Scientist: The target is bacterial phosphopantetheine adenylyltransferase: MHTKAVYPGTFDPITNGHADLIERAANMFAHVIVGIAANPSKKPLFSLQERVDLIKEVTEHLPNVEVIGFEGLLADFADSQGATVLIRGLRAVSDFEYEFQLANMNRRLNPNLESIFLTPAEENSFISSTLVKEVALHRGKVDQFCHPAVQAALKEKLQQ

The starting binder is a nanobody, numbered sequentially along its chain: EVQLVESGGGLVQPGGSLRLSCAASGRTFRIIYMAWYRQAPGKGRELVAGIISTGITNYADSVKGRFTISRDNAKNTLYLQMNSLRPEDTAVYYCAALAMSADRDEYDDDPDEKYWGQGTLVTVSS

Structure prediction before any mutation:
Amino acid sequence: MHTKAVYPGTFDPITNGHADLIERAANMFAHVIVGIAANPSKKPLFSLQERVDLIKEVTEHLPNVEVIGFEGLLADFADSQGATVLIRGLRAVSDFEYEFQLANMNRRLNPNLESIFLTPAEENSFISSTLVKEVALHRGKVDQFCHPAVQAALKEKLQQ
Amino acid sequence: EVQLVESGGGLVQPGGSLRLSCAASGRTFRIIYMAWYRQAPGKGRELVAGIISTGITNYADSVKGRFTISRDNAKNTLYLQMNSLRPEDTAVYYCAALAMSADRDEYDDDPDEKYWGQGTLVTVSS
């Protein structure tokens, strides 16, 4: 049986925390789709295409990872891709209740979809896109938090 | 729902030391990152030092070896020990925190709530 999983997110931008989870997922599943939500209501720093391109570069060493941008409901996207597993990162106990409710909602919308939770390595568990953007916006160094390609993209986007 | 109050700023001579404090209150369990920023007159705000809740730190190059950031989790207090102060360190210093959003959607893989203190002035001059 060759299980296909979706790891969804905004990835604005992809961080070492995300990359850690993608690596772990790629070792567990036959196929991993990194599903990039367009998510215009969050007003992402990077365009959807920019986020797709960065993640493809960060994950180019993983042959079973595919990177796909999407709009609309996650449950519909997962169905369109033939995925039966939804991967979520779990970073803090305070998020568990939210993630549990989200998992139940997605199962009601798509009964064939099961949510699983992965935790990144401890050193990566609190690295977030917001942290990376905040540090970069205020001219701090982000090399500890993200891939060199992402660091270069941030400098260009923020005119540094 | 997170409040940050800075203290410890003042006038100090070059080569001197100062310790800034930032007391956090409210729903502090959602904080994942705290940092000190500074803004000199006529300049943009810049990162000085940050600390992730796991203890990982980062520093601006201009302050490495002179400044030490630390956090007392029991007191929810962030500190900045500033040694070997220089006139170019003169600025308003701001405490900041990033927290997990209370209002997340299914795509939200990221804290997006930012909190700022009102700032504390540090003046380094003879």
């Amino acid at each position: 049986m060759h299980t296909k999983a979706v790891y969804p997110g905004t990835f604005d931008p992809i961080t070492n925390g995300h990359a850690d989870l993608i690596e772990r997922a790629a070792n567990m599943f036959a196929h991993v789709i990194v599903g990039i939500a367009a998510n215009p209501s969050k007003k992402p720093l990077f365009s959807l295409q920019e986020r797709v391109d960065l993640i493809k570069e960060v994950t180019e060493h993983l042959p079973n990872v595919e990177v796909i941008g999407f709009e609309g409901l996650l449950a519909d996207f997962a169905d369109s891709q033939g995925a039966t597993v939804l991967i979520r990162g779990l970073r803090a106990v305070s998020d568990f209740e939210y993630e549990f409710q989200l998992a139940n909602m997605n199962r009601r919308l798509n009964p064939n979809l099961e949510s699983i939770f992965l935790t990144p390595a401890e050193e990566n568990s609190f690295i977030s896109s917001t942290l990376v953007k905040e540090v970069a916006l205020h001219r701090g160094k982000v090399d500890q938090f993200c891939h060199p390609a992402v660091q270069a993209a941030l400098k260009e986007k923020l005119q540094q | 729902e997170v409040q940050l109050v800075e203290s410890g700023g003042g006038l100090v001579q070059p080569g001197g030391s100062l310790r800034l404090s930032c007391a956090a209150s409210g729903r502090t369990f959602r904080i994942i990152y705290m940092a000190w920023y500074r803004q000199a007159p006529g300049k943009g705000r810049e990162l000085v030092a940050g600390i992730i809740s796991t203890g990982i730190t980062n520093y601006a190059d201009s302050v490495k070896g002179r400044f030490t950031i630390s956090r007392d989790n029991a007191k929810n207090t962030l500190y900045l020990q500033m040694n070997s102060l220089r006139p170019e360190d003169t600025a308003v210093y701001y405490c900041a925190a990033l927290a997990m959003s209370a209002d997340r959607d299914e795509y939200d893989d990221d804290p997006d709530e930012k909190y700022w203190g009102q700032g504390t002035l540090v003046t380094v001059s003879s």

Colleague: All structures and binding changes here come from computational predictions of each variant's interface, not from measurements.

Scientist: What does Ile52Val/Glu106Leu do to the binder?

Colleague: Ile52 in CDR2 rests against the target's Phe126, Leu131 and Phe145. Glu106 in CDR3 touches target Leu102, hydrogen-bonds to the Leu74 backbone, and bonds through its own backbone to Arg88 and Tyr98. The mutant is expected to be a weaker binder than the start, which remains the incumbent. It has no reliable docked position. Lost hydrophobic bulk or lost polar bonding could be responsible.

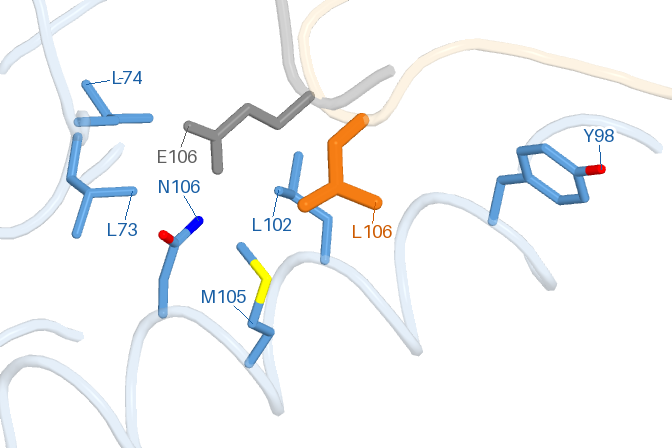
Glu106Leu is shown near target Leu74, Tyr98 and Leu102, with the old side chain gray, the new one orange and target residues blue. Dashes in these pictures mark polar contacts in a single prediction; the description keeps to bonds found in a majority of the models.

Scientist: And Glu106Leu/Tyr107Ser?

Colleague: This also replaces the next CDR3 residue, Tyr107, which lies against target Ala37, Phe70 and Leu74 and hydrogen-bonds to the Gly72 and Leu74 backbones. Predicted affinity is lower, and the binder's placement is uncertain. Serine probably cannot fill the ring's space, though its effect cannot be separated from the leucine's.

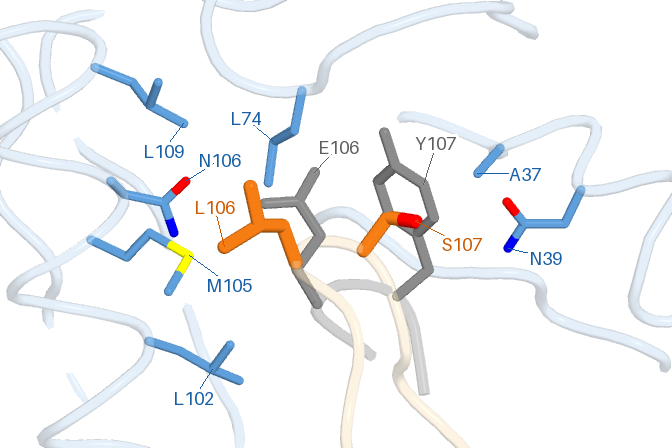
Glu106Leu/Tyr107Ser is shown with target Ala37, Leu74 and Leu102.

Scientist: What about Leu98Gly/Asp112Ser?

Colleague: Both are in CDR3. Leu98 sits against target Thr130 and Leu131, while Asp112 only grazes Thr130. The calculation disfavors the pair and settles on no convincing complex. Glycine may leave a gap against that target helix and loosen the loop, but the serine could contribute too.

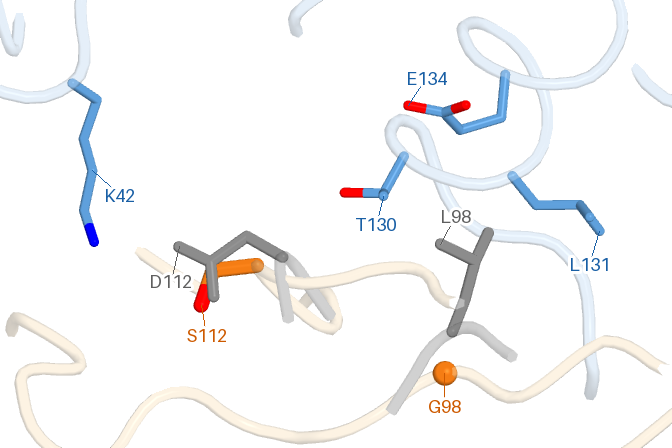
Leu98Gly/Asp112Ser appears beside target Thr130, Leu131 and Glu134.

Scientist: How does Asp110Pro fare?

Colleague: Asp110 in CDR3 contacts target Ser128 and Ser129, hydrogen-bonding to the latter's backbone. This mutant is expected to bind more weakly, and its contacts cannot be assigned reliably. Aspartate suits the exposed backbone amides at the start of a helix, whereas proline removes that polarity and may bend the loop unfavorably.

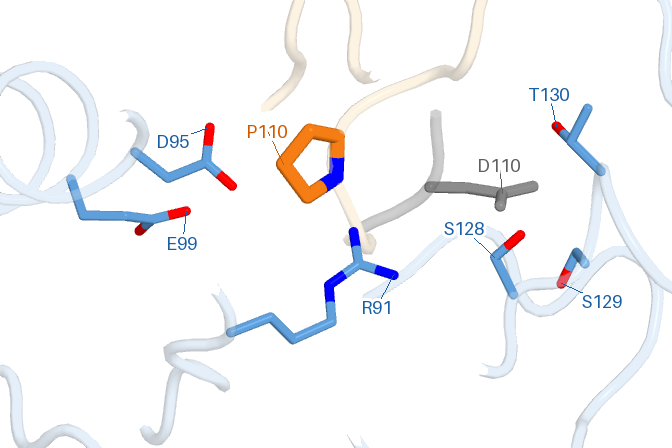
Asp110Pro is laid onto the incumbent's pose near target Arg91, Ser128 and Ser129.

Scientist: What happens with Leu98Gly/Met100His?

Colleague: Along with the leucine facing target Thr130 and Leu131, this replaces CDR3's Met100, which leans on target Arg91. Predicted affinity falls, with no dependable binding geometry. Both mutants containing Leu98Gly lose ground, suggesting that the leucine matters, although neither isolates it.

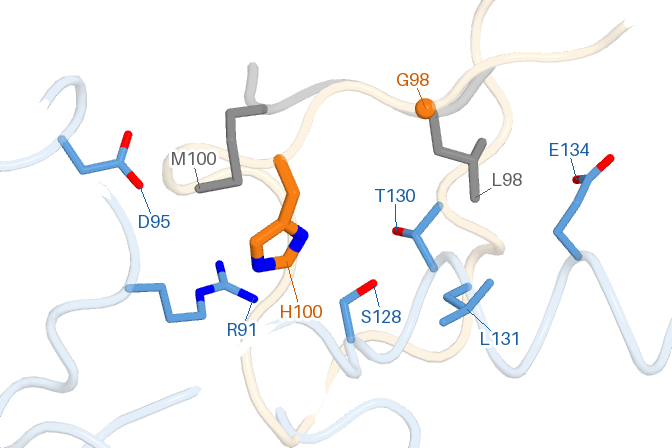
Leu98Gly/Met100His is overlaid on the incumbent's pose beside target Arg91, Thr130 and Leu131.

Scientist: And Pro111Leu?

Colleague: Pro111 in CDR3 touches target Ser128, and its backbone hydrogen-bonds to Thr130. Predicted affinity is about the same, so the incumbent stays. Leucine merely brushes Thr130, but binder Thr54 now meets target Glu122, and binder Asp105 forms a salt bridge with target Lys42. Those gains may offset the local loss.

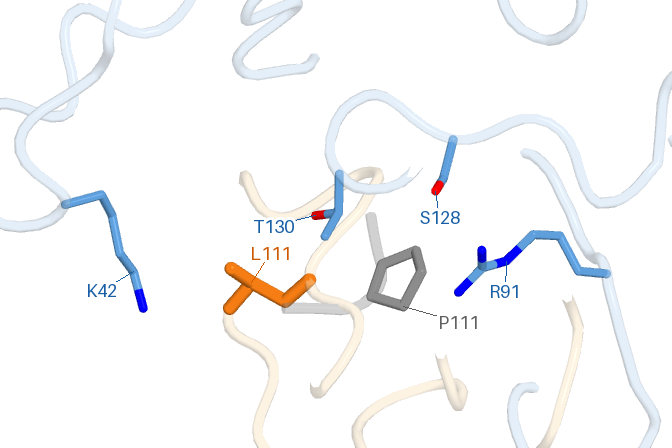
Pro111Leu is shown with target Lys42, Ser128 and Thr130.

Scientist: What does Arg104Glu/Asp112Glu do?

Colleague: Arg104 in CDR3 contacts target Tyr98 and forms salt bridges with Asp95 and Glu99, while lying near the positive Arg88 and Arg91. Binder Asp112 just reaches target Thr130. The calculation has no clear preference, and the pair is not kept. Glu104 retains only the packing against Tyr98, while Glu112 pairs with target Arg91 and hydrogen-bonds to Ser128. These new bonds and reduced repulsion plausibly balance the lost salt bridges.

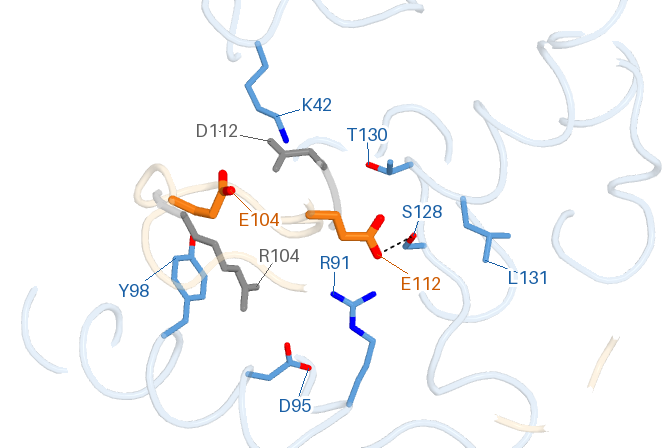
Arg104Glu/Asp112Glu appears among target Arg91, Asp95, Tyr98 and Ser128.

Scientist: How about Lys114Glu?

Colleague: Lys114, late in CDR3, makes a salt bridge with target Glu134. The mutant is expected to be a weaker binder. No trustworthy arrangement emerges, but the likely cause is that two negative charges would face each other where opposite charges had paired.

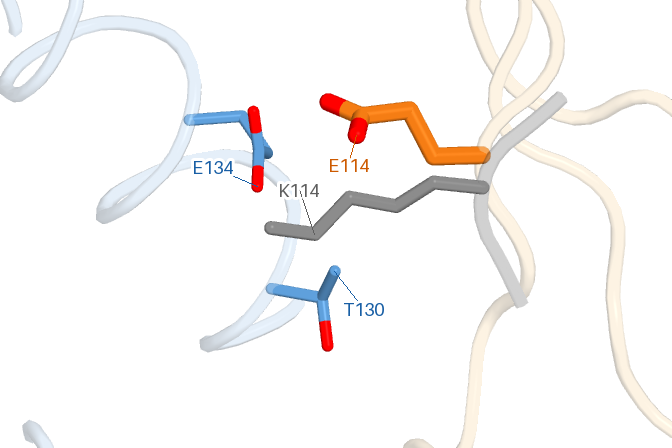
Lys114Glu is shown beside target Thr130 and Glu134.

Scientist: What about Glu106Ala alone?

Colleague: This trims the CDR3 glutamate that reaches target Leu102 and the Leu74 backbone. It is disfavored by the calculation, which cannot place the binder with confidence. With nothing else substituted, the result points to the glutamate side chain, perhaps because its reach and polar tip help seat the loop.

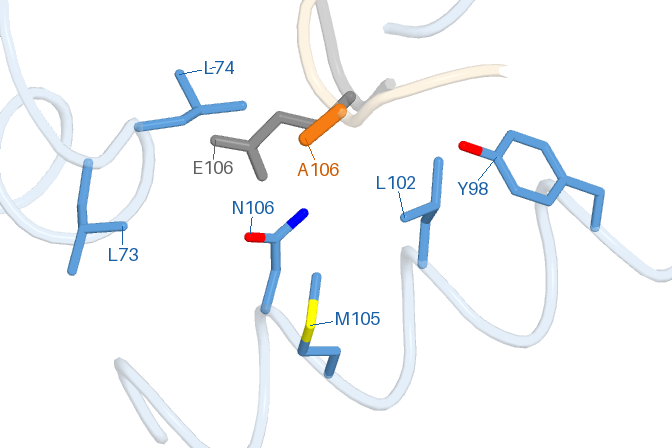
Glu106Ala is drawn with target Leu74, Tyr98 and Leu102.

Scientist: And Ile56Leu?

Colleague: Ile56 in CDR2 lies against target Glu123. Predicted affinity is much higher, and this mutant becomes the incumbent. Leu56 rests on target Gln144 instead, while binder Glu106 loses its hydrogen bond to the target's Leu74 backbone. Branching farther from the backbone may suit this surface better, though the contacts alone do not explain so large a gain.

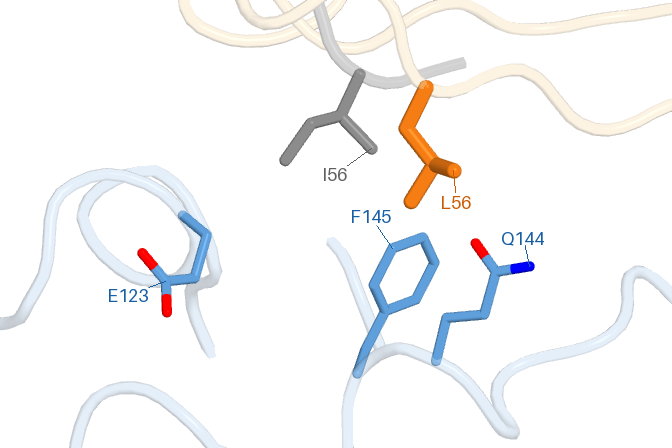
Ile56Leu is shown with target Glu123, Gln144 and Phe145.

Scientist: With Leu56 in place, what does Glu106Pro do?

Colleague: Here Glu106 touches target Leu74 and Leu102, with a backbone hydrogen bond to Arg88. The mutant is expected to be a far weaker binder, and no credible pose is found. Proline removes both the carboxylate and the backbone amide hydrogen, and its ring probably restricts how CDR3 can settle.

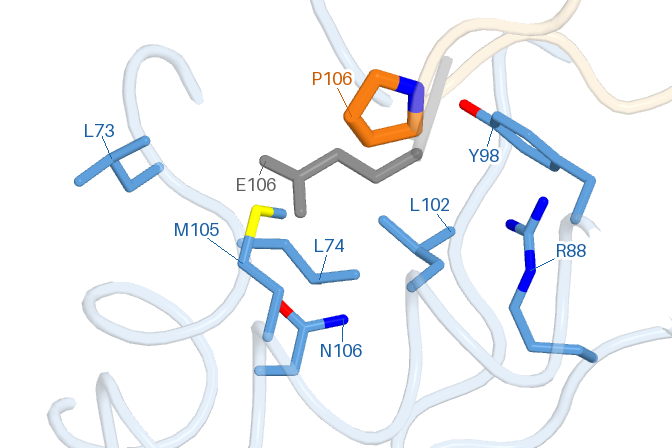
Glu106Pro appears near target Leu74, Arg88 and Leu102.

Scientist: What comes of Ala102Arg?

Colleague: The binder's Ala102, in CDR3, makes only glancing contact with target Tyr98. Predicted affinity is lower. The arginine finds no lasting partner on the target, so the contacts leave the decline unexplained.

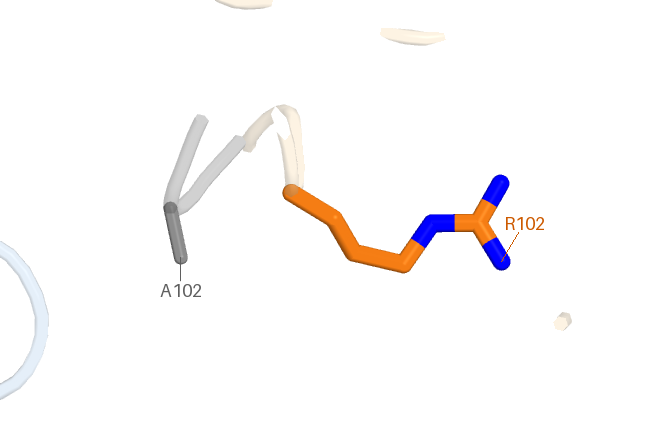
Ala102Arg is shown with no target residue close enough to draw.

Scientist: How does Tyr33Trp fare?

Colleague: Tyr33 in CDR1 covers Leu131 and Val135 on a target helix. The calculation favors the substitution, which joins Leu56 in the incumbent. Tryptophan keeps the same partners, and its larger ring may cover this hydrophobic patch more fully. Elsewhere, binder Arg30 and Asn58 gain hydrogen bonds to target Ser94 and Gln144, respectively, and binder Met100 reaches target Phe126. Binder Asp110 gives up its contact with target Ser128 and its bond to Ser129.

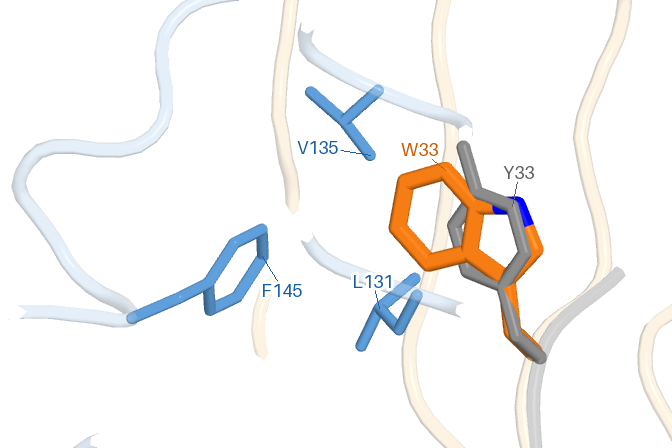
Tyr33Trp is drawn with target Leu131, Val135 and Phe145.

Scientist: And Arg30Leu on that background?

Colleague: Arg30 is the CDR1 residue hydrogen-bonded to target Ser94. Predicted affinity drops sharply. Leucine scarcely reaches Ser94, and binder Asn58 loses its bond to target Gln144, although framework Tyr37 gains one to target Glu134. A long, polar side chain seems needed to span the gap at position 30.

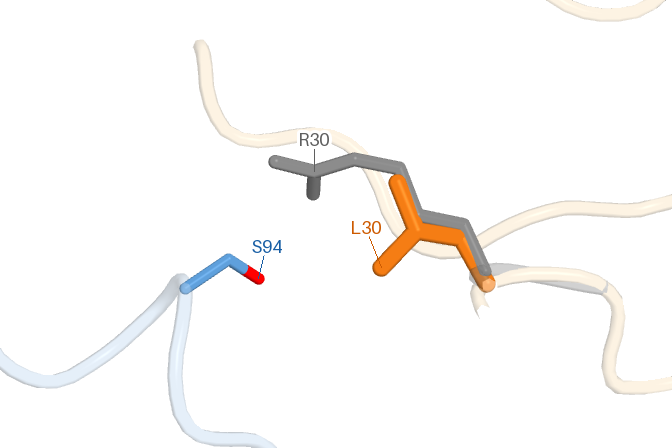
Arg30Leu is shown beside target Ser94.

Scientist: What about Glu106Tyr?

Colleague: In this incumbent, Glu106 rests on target Leu102 and bonds through its backbone to Arg88 and Tyr98. The mutant is strongly disfavored by the calculation. Tyrosine keeps the Tyr98 and Leu102 contacts, adds target Met105 and hydrogen-bonds to target Asn106. However, the Arg88 bond disappears, as do the links from binder Arg30 to target Ser94 and from binder Asp110 to target Arg91. The ring may gain its local contacts by displacing the loops.

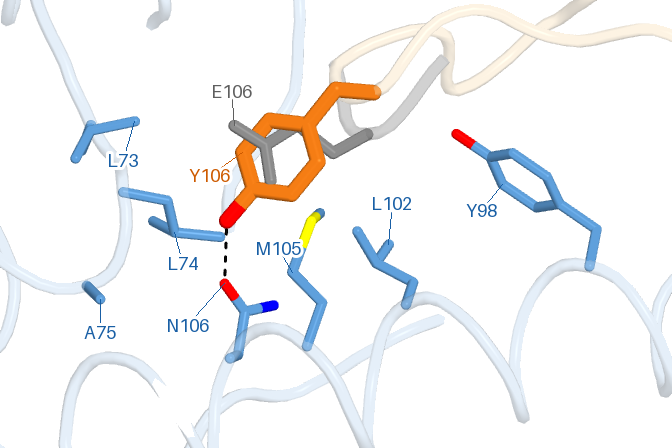
Glu106Tyr appears with target Tyr98, Leu102, Met105 and Asn106.

Scientist: And Glu106Asp?

Colleague: This keeps the charge but shortens the side chain that touches target Leu102. A weaker binder is expected. Aspartate preserves the backbone bond to target Arg88 but loses Tyr98 and Leu102, and binder Asp109 lets go of the target's Thr10 and Phe11 backbones. Taken with the other replacements here, this suggests that glutamate's length and flexibility matter, and that charge alone is insufficient.

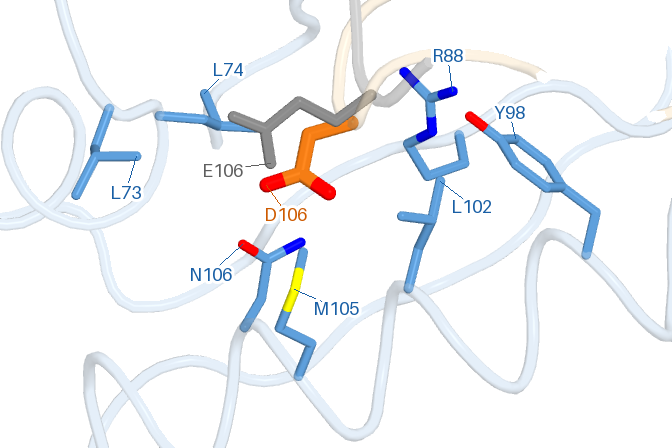
Glu106Asp is shown near target Arg88, Tyr98 and Leu102.

Scientist: What does Ile52Leu/Asp109Asn do?

Colleague: Ile52 in CDR2 contacts target Leu131 and Phe145. Asp109 in CDR3 lies against target Gly9 and His18, hydrogen-bonding to His18 and the Thr10 and Phe11 backbones. Predicted affinity is higher, and both substitutions enter the incumbent. Leu52 keeps only Leu131, Asn109 bonds to the target's Pro8 backbone, and binder Asp110 takes over bonding to His18. Unlike charged aspartate, asparagine can donate a side-chain hydrogen bond to a backbone carbonyl, which may help, but neither substitution can be credited separately.

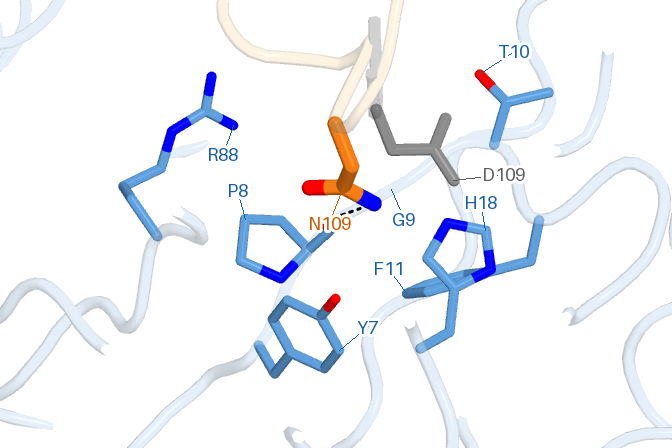
Asp109Asn is drawn with target Pro8, Gly9, Thr10, Phe11 and His18.

Scientist: Which design is best overall?

Colleague: The one carrying Tyr33Trp/Ile52Leu/Ile56Leu/Asp109Asn has a confidently modelled interface and is expected to be a far stronger binder than the start: EVQLVESGGGLVQPGGSLRLSCAASGRTFRIIWMAWYRQAPGKGRELVAGILSTGLTNYADSVKGRFTISRDNAKNTLYLQMNSLRPEDTAVYYCAALAMSADRDEYDNDPDEKYWGQGTLVTVSS

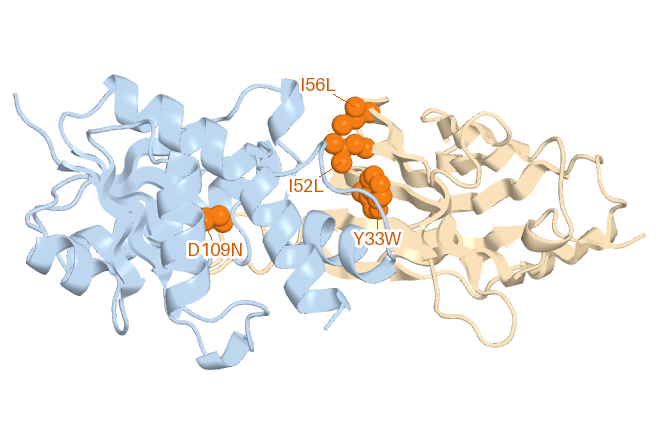
The final complex shows the target in pale blue and the binder in pale orange, with side chains that differ from the start as orange spheres.

Scientist: What does this target want from a binder?

Colleague: The predictions favor hydrophobic cover around target Leu131 and Val135, with a large aromatic at binder position 33 and aliphatic side chains at 52 and 98, though the latter two are only varied in pairs. They strongly prefer leucine over isoleucine at 56, facing target Gln144. They also favor long, positive side chains at 30 and 114, with arginine reaching target Ser94 and Asp95, and lysine pairing with target Glu134.

Within CDR3, the favored design keeps glutamate at 106 against target Leu102, tyrosine at 107 against target Ala37, Phe70 and Leu74, and small hydrogen-bonding residues at 109 and 110 near target Pro8 and His18. Binder position 111 appears more tolerant, as do 104 and 112 when changed together.

The predictions argue against proline at 106 or 110, a shorter or bulkier residue at 106, charge reversal at 114, leucine at 30, arginine at 102 and probably glycine at 98. They favor modest changes of shape and polarity that preserve these anchors.